Client: My target is an N-acetyltransferase domain-containing protein from Pseudomonadota: MPTELQFVWSGLDGLAPRDLYAMLKLRVDTFVVEQNCPYPELDGKDQDALHLRVLEDGELAAYLRVLPPVDDGPAQIGRVIVAPSHRGRKVGEKIMHEAIAHCRAHFPDRDIALSAQSHLKAFYGAFGFAPVSEEYVEDGIPHIDMRLAA

My starting design is a 91-residue minibinder: SSEAEIERRIAELAEEILELAARDYRERSGKKLSPELLEEIKAAIKRALRRNVGNPPDAYHAVYEEGVKVYPDEDFAQALSTILADYYAQL

Folding the sequences together gives this model.
């Protein structure tokens, strides 16, 4: 059986119902339940987003969402999650490499933006992201906006 | 009891994070953390996790802060941040 990670891009309409359910369950279980932050996690942006799923033997290992650029704005990476069963294998690093490559291929003249919790500043910095805001606190945790230049 | 289970999970998670970060640190820097430093960092990670039971974002933030405070090395900070990126989901 292959043990390689598979990277699968889709729009919302390209997800079979069970795949959509698994994707949204991972998001809600992580952001709302595990991270203890009750908020409307389904924020109305998924219809126009690019969804990246990382699969191992058909199991959802990681996920992120790319919002395509609007007007002169950047592409936005968010909802970056490694499933609990796959933590500790640097899947977060691997999904970020794939997402950056995809954005550069599809939006070659656009910056890539994200909002990072401050303790991940070094992690995102290794990909070339640089801070573009002052540090700010959200739910008691310091955050910083970061950009990867085109 | 749930108290004993929580302490067991703290110990397991601290060991997991430290082992992975120390491995990544060696890959980046070529340096091996001393046994004394490993024990000091592990204690800091356990303390950070214990103080923040039930609040994973605060816990992982504290793990990073306290770990880097013990050993303020740029390659170690990078290693620890990279390992923690699997554990904290990014909006």
């Amino acid at each position: 059986m292959p043990t390689e990670l598979q990277f699968v891009w889709s729009g919302l309409d390209g997800l079979a119902p069970r795949d959509l359910y698994a994707m949204l369950k991972l998001r809600v279980d992580t952001f709302v339940v595990e991270q203890n932050c009750p908020y409307p996690e389904l924020d109305g942006k998924d219809q126009d987003a690019l969804h990246l799923r990382v699969l191992e033997d058909g199991e959802l290992a990681a996920y992120l969402r790319v919002l395509p650029p609007v007007d002169d704005g950047p592409a936005q990476i968010g909802r970056v999650i490694v499933a609990p069963s796959h933590r500790g294998r640097k899947v977060g690093e691997k999904i970020m490499h794939e997402a950056i490559a995809h954005c550069r291929a599809h939006f070659p003249d656009r910056d890539i933006a994200l909002s990072a919790q401050s303790h991940l500043k070094a992690f995102y910095g290794a990909f070339g992201f640089a801070p573009v805001s002052e540090e700010y606190v959200e739910d008691g945790i310091p955050h910083i906006d970061m950009r990867l230049a085109a | 009891s749930s108290e004993a289970e929580i302490e067991r999970r703290i110990a397991e998670l601290a060991e997991e994070i430290l082992e992975l970060a120390a491995r990544d640190y060696r890959e980046r820097s070529g340096k091996k953390l001393s046994p004394e430093l490993l024990e000091e960092i592990k204690a800091a990670i356990k303390r950070a996790l214990r103080r923040n039971v039930g609040n994973p974002p605060d816990a992982y933030h504290a793990v990073y802060e306290e770990g880097v405070k013990v050993y303020p090395d740029e390659d170690f900070a990078q290693a620890l941040s990279t390992i923690l990126a699997d554990y904290y989901a990014q909006l």

Where do they meet?

Consultant: The binder's fourth helix lies against target Phe123 and the loop from Arg87 to Lys90, and its tail runs along the target strand at Arg79 and Val80. Its first helix reaches target Lys90, and its third meets target His119 and Ile141. All structures and binding outcomes here are computed, not measured.

Client: Binder Asp86, in the fourth helix, hydrogen-bonds to the target backbone from Gly88 through Gly92. Is binding impaired by Asp86Trp?

Consultant: Yes, severely, in the prediction. No reliable pose emerges. A run of backbone NH groups suits a small carboxylate, and a bulky indole probably cannot replace it.

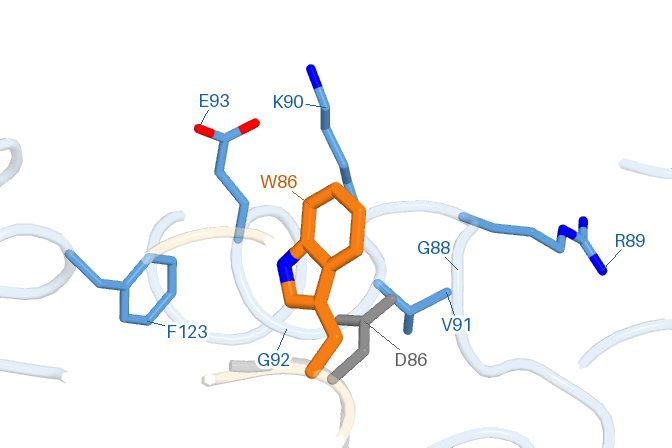
Asp86Trp laid onto the reference pose, with the old side chain gray, the new one orange, and target residues including Gly88 to Glu93 blue. Throughout, dashed lines are the polar contacts of just the one model drawn; the text counts only contacts that most of the models share.

Client: Binder Asp58, in the third helix, only grazes target Gly140 and Ile141. Can you tell me whether Asp58Ile improves or worsens binding?

Consultant: Neither; it looks neutral in the model. Isoleucine rests against target Ile141, apparently for little net gain, so the start remains our reference, the design each step builds on.

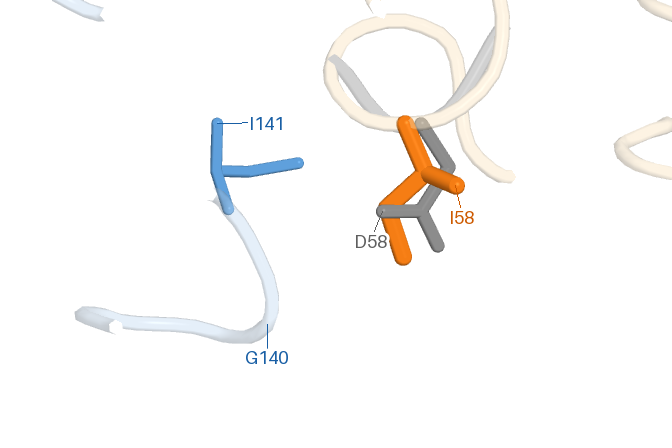
Asp58Ile beside target Gly140 and Ile141.

Client: Back at binder Asp86, which holds the target loop's backbone, tell me what Asp86Tyr does to affinity.

Consultant: It sharply lowers predicted affinity. The binder cannot be placed with confidence, probably because tyrosine, like tryptophan, adds bulk and removes the charge.

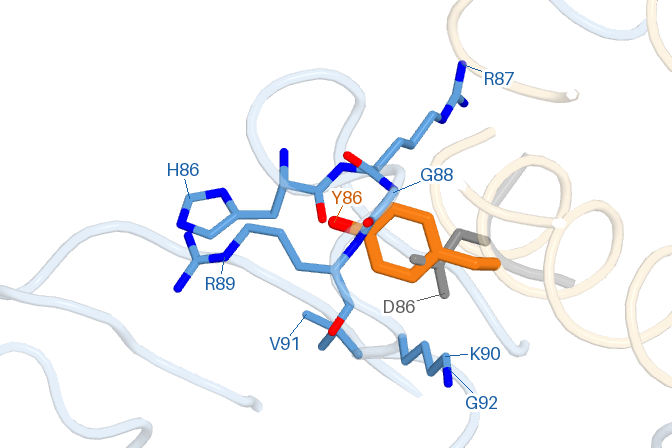
Asp86Tyr laid onto the reference pose, with target His86 to Gly92.

Client: Tyr88, in the binder's tail, lies against target Gln35, Gln117 and His119. Would Tyr88Phe likely compromise the binder's hold?

Consultant: Unlikely; the modelled hold stays about the same. Phenylalanine keeps those neighbours, suggesting the tyrosine hydroxyl adds little. The reference stands.

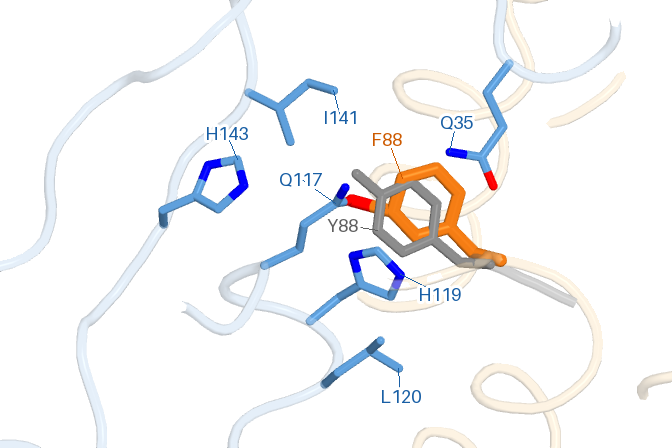
Tyr88Phe with target Gln35, Gln117 and His119.

Client: Binder Asp24, in the first helix, makes a salt bridge with target Lys90. Is complex formation favoured or disfavoured by Asp24Asn?

Consultant: Strongly disfavoured, as computed. Asparagine still hydrogen-bonds to the lysine, but the salt bridge goes, as does binder Gln78's bond to target Ala122. Since the shape hardly changes, charge is probably what matters.

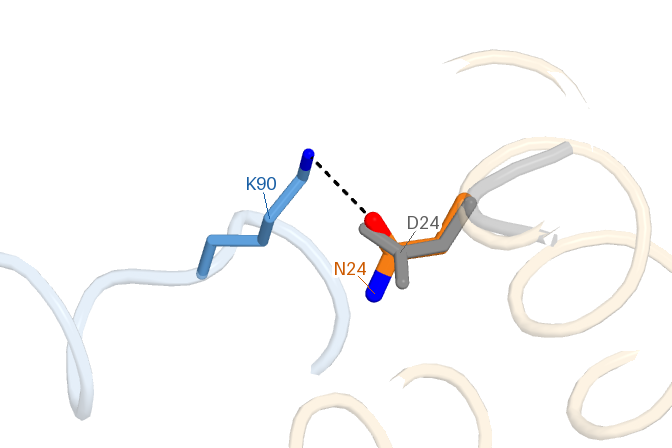
Asp24Asn beside target Lys90.

Client: Binder Tyr64, in the third helix, leans on target His119. Is binding impaired by Tyr64Glu?

Consultant: Yes, predicted binding is badly impaired. There is no trustworthy pose to inspect, but glutamate presumably cannot replace the broad ring against the histidine.

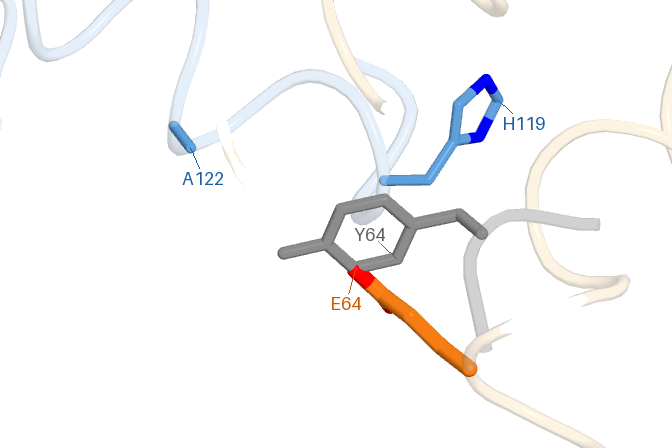
Tyr64Glu laid onto the reference pose, with target His119 and Ala122.

Client: Binder Tyr87 ends the fourth helix and touches target Arg87. Does Tyr87Pro improve or worsen binding?

Consultant: It greatly worsens modelled binding, leaving no dependable pose. Proline lacks a backbone NH and may distort the helix right beside binder Asp86.

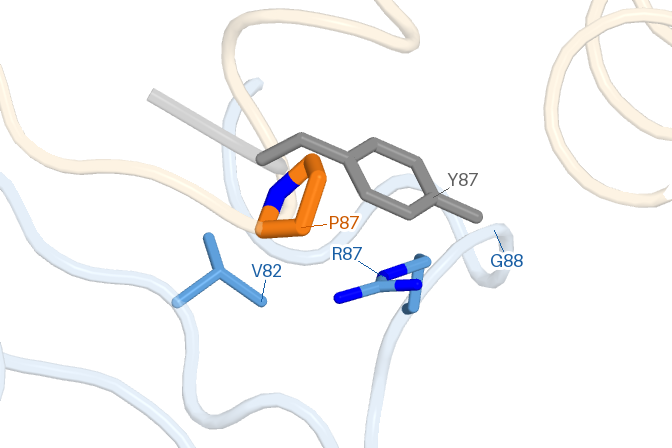
Tyr87Pro with target Val82, Arg87 and Gly88.

Client: The binder's terminal Leu91 touches target Phe31 and pairs backbones with target Arg79. Tell me what Leu91Arg does to affinity.

Consultant: It raises predicted affinity, and this variant becomes the reference. Arginine keeps the Phe31 contact and backbone pairing, reaches target Tyr39 and forms a salt bridge with target Asp139. Its long stem probably stands in for leucine while its tip finds polar partners.

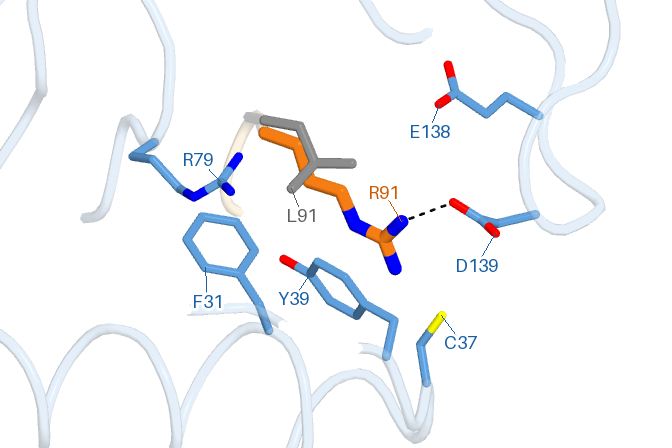
Leu91Arg with target Phe31, Tyr39, Arg79 and Asp139.

Client: Binder Ser81, in the fourth helix, hydrogen-bonds to the backbone of target His119 and Phe123. Is complex formation favoured or disfavoured by Ser81Asp?

Consultant: Heavily disfavoured in the model. Aspartate still bonds to both residues, though no longer to the histidine's backbone, and binder Gln78 and Thr82 lose contacts nearby. A larger, charged group probably fits poorly so close to the target backbone.

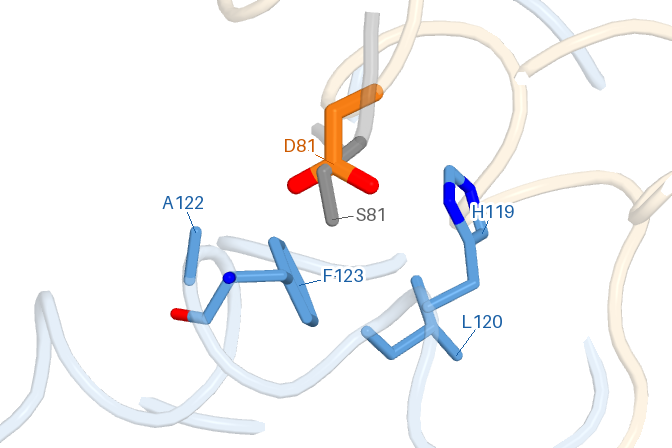
Ser81Asp with target His119, Ala122 and Phe123.

Client: Binder Asp58 still just brushes target Gly140 and Ile141. Would Asp58Ala likely compromise the hold?

Consultant: Unlikely; the hold is expected to tighten, and the mutation joins Arg91 in the reference. Alanine hardly reaches target Ile141, so contacts don't explain the gain. Isoleucine also removed the charge without helping, so alanine's small size or preference for helices may matter.

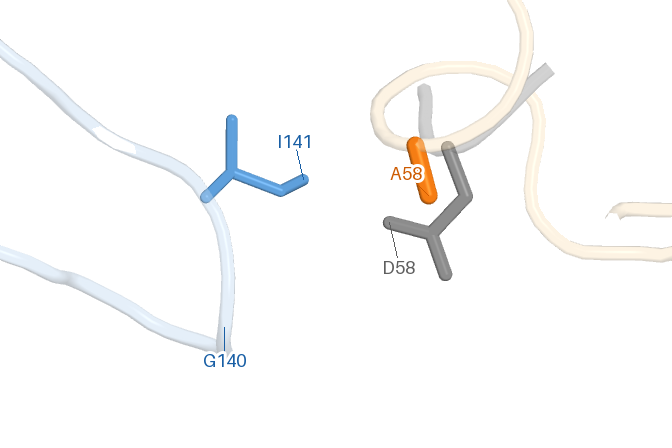
Asp58Ala beside target Gly140 and Ile141.

Client: Binder Thr82, in the fourth helix, sits against target Lys90 and Phe123. Is binding impaired by Thr82Phe?

Consultant: Yes, predicted binding is impaired. The ring keeps target Phe123 and reaches Glu93 and Ala126, but leaves Lys90. The new contacts apparently don't repay the loss of threonine's compact fit.

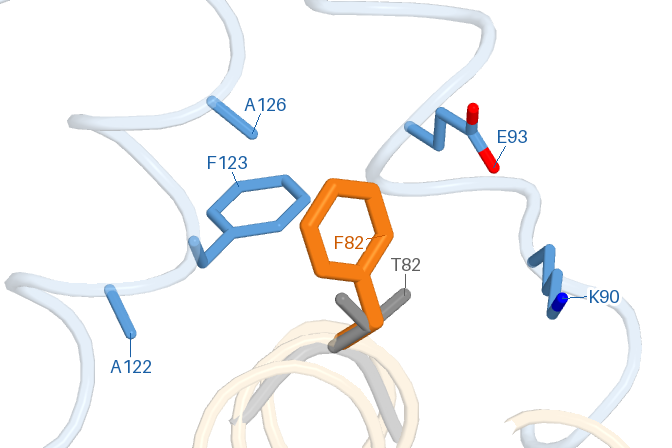
Thr82Phe with target Lys90, Glu93, Phe123 and Ala126.

Client: Besides its backbone bonds, binder Asp86 touches target Val82, Arg87 and Lys90. Can you tell me whether Asp86Phe improves or worsens binding?

Consultant: It worsens computed binding by a wide margin. The ring meets target Val82, Gly92 and Phe123, but the hydrogen bonds to Gly88 through Gly92 vanish. Nonpolar contact seems a poor substitute.

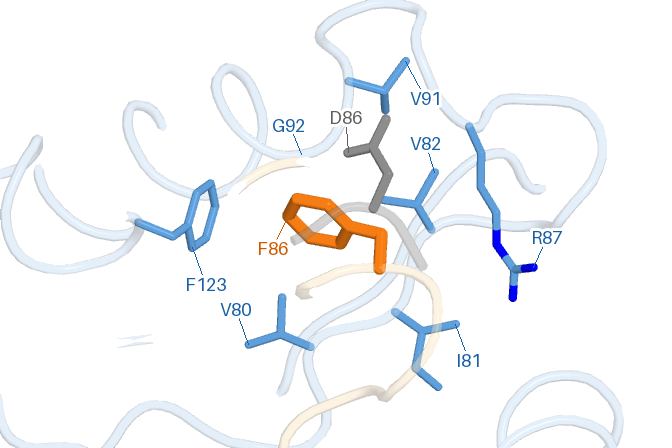
Asp86Phe with target Val82, Arg87, Gly92 and Phe123.

Client: For that same aspartate against the target loop, tell me what Asp86Leu does to affinity.

Consultant: It lowers expected affinity steeply. Leucine touches target Val82 and Arg87 but makes no side-chain hydrogen bonds. It is nearer aspartate's size, which points to the missing carboxylate as the problem shared with the aromatic replacements.

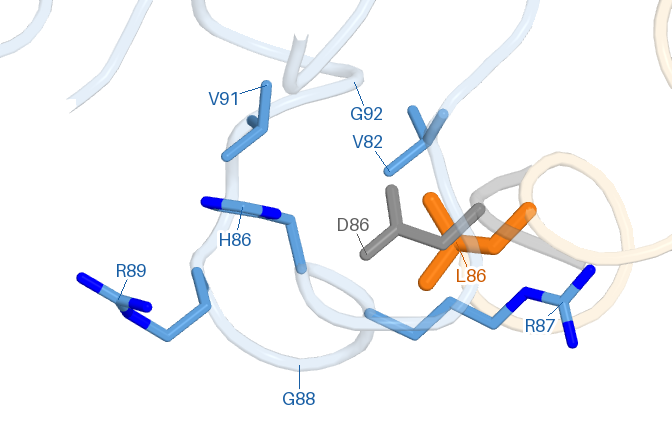
Asp86Leu with target Val82, Arg87, Gly88 and Gly92.

Client: In the current reference, binder Tyr64 still rests on target His119. Would Tyr64Glu likely compromise the hold here?

Consultant: Yes, the predicted hold is far weaker. The pose shifts, glutamate finds no lasting partner, and binder Leu84 also loses target His119. The ring probably helps seat the binder, even with Ala58 and Arg91 present.

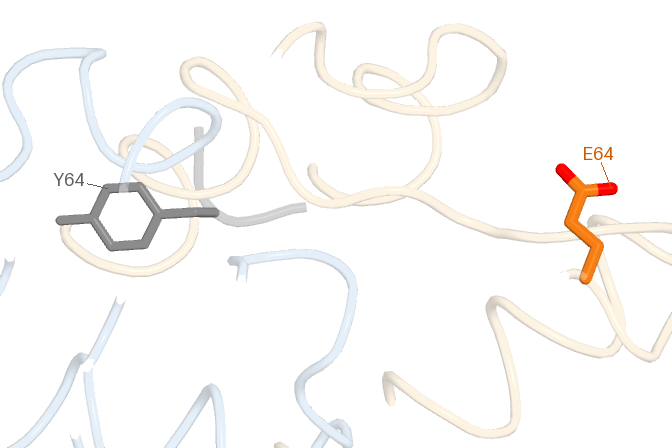
Tyr64Glu with the old binder laid onto the new pose and no target residue near enough to draw.

Client: Binder Arg91 now touches target Phe31 and bonds through its backbone to target Arg79. Is complex formation favoured or disfavoured by the reversal, Arg91Leu?

Consultant: Disfavoured in the prediction, so arginine stays. Leucine keeps Phe31 and the backbone pairing, while binder Thr82 loses target Lys90. The salt bridge to target Asp139 is absent from this reference's model, so it may not fully explain arginine's advantage.

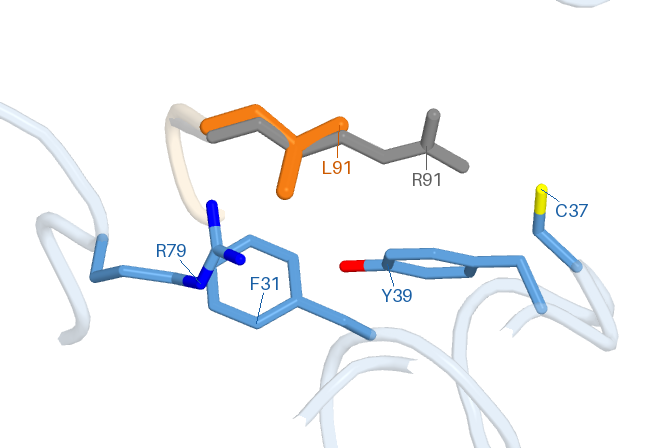
Arg91Leu with target Phe31, Cys37, Tyr39 and Arg79.

Client: Binder Tyr88 contacts target Gln35, Gln117 and His119, here with a hydrogen bond to Gln117. Is binding impaired by Tyr88Ser?

Consultant: Not at all; predicted binding is greatly enhanced, and this step gives a new reference. Serine hydrogen-bonds to target Gln117 and His119, its backbone also bonds to Gln117, and binder Arg91 gains a bond to target Gln35. Since phenylalanine was neutral, the likely benefit is trading the ring for a hydroxyl close to the main chain.

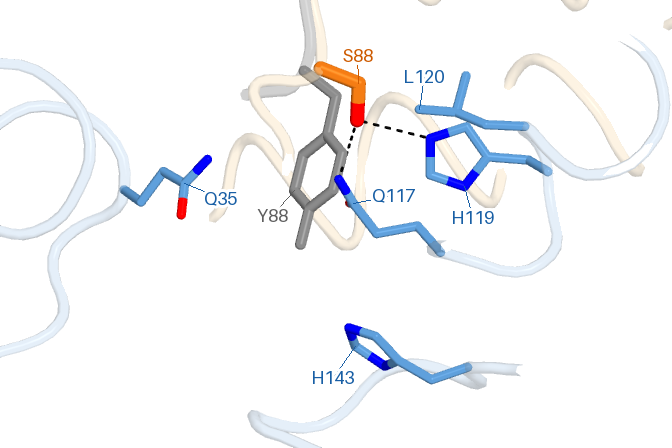
Tyr88Ser with target Gln35, Gln117 and His119.

Client: Gln90, in the binder's tail, pairs backbones with target Arg79 and Val80 and hydrogen-bonds to target Ser115 and Gln117. Does Gln90Thr improve or worsen binding?

Consultant: Neither; it is predicted to be neutral, so glutamine stays. Threonine keeps the backbone pairing and bonds to target Tyr124, perhaps offsetting the bonds it gives up.

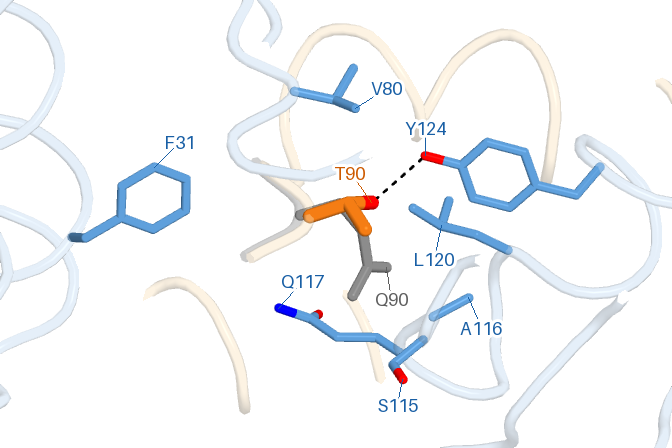
Gln90Thr with target Val80, Ser115, Gln117 and Tyr124.

Client: Binder Gln90 also nestles against target Val80 and Ala116. Tell me what Gln90Met does to affinity.

Consultant: It leaves computed affinity essentially unchanged and isn't carried forward. Methionine trades side-chain hydrogen bonds for packing against target residues including Ile77, Leu114 and Tyr124. The backbone pairing survives with all three side chains, which may explain the tolerance.

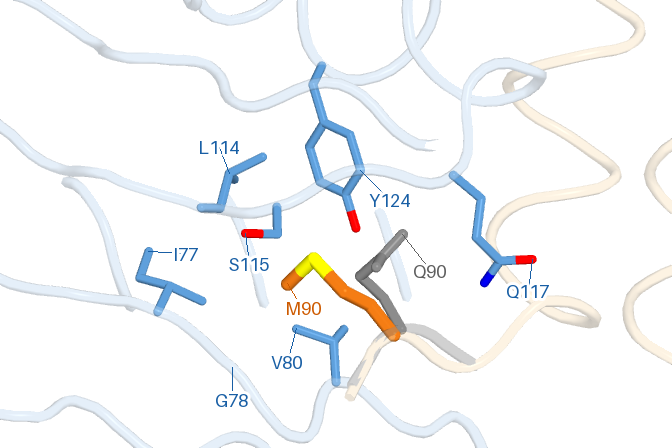
Gln90Met with target Ile77, Val80, Leu114 and Tyr124.

Client: Which design ranks best overall?

Consultant: The one carrying Asp58Ala, Tyr88Ser and Leu91Arg, predicted to bind far better than the start: SSEAEIERRIAELAEEILELAARDYRERSGKKLSPELLEEIKAAIKRALRRNVGNPPAAYHAVYEEGVKVYPDEDFAQALSTILADYSAQR

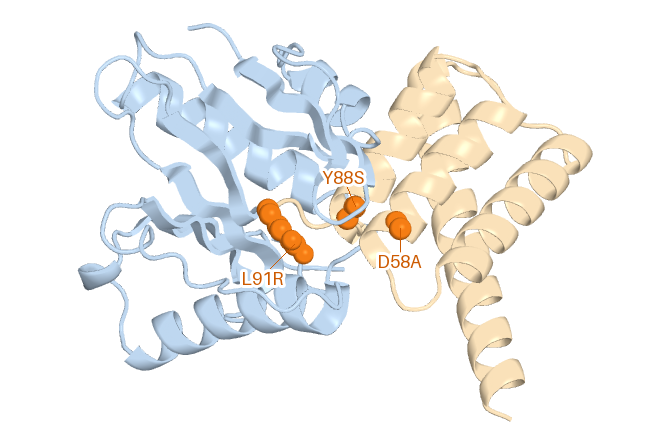
The whole final complex, with the target pale blue, the binder pale orange, and the changed side chains Ala58, Ser88 and Arg91 as orange spheres.

Client: What does this target want from a binder?

Consultant: The predictions favour two acidic anchors on the binder: Asp86 against the target backbone from Gly88 to Gly92, and Asp24 against target Lys90. They favour the ring of binder Tyr64 on target His119, and compact Ser81 and Thr82 beside target Phe123.

In the binder's tail, they prefer serine at 88 for target Gln117 and His119, and arginine at 91 near target Phe31 and Asp139. Position 90 accepts glutamine, threonine or methionine with its backbone paired to the target strand. At the edge, binder position 58 does best with alanine.

They argue against aromatic or leucine replacements at binder position 86, neutralising 24, putting an acid at 64 or 81, a bulky ring at 82, and proline at 87.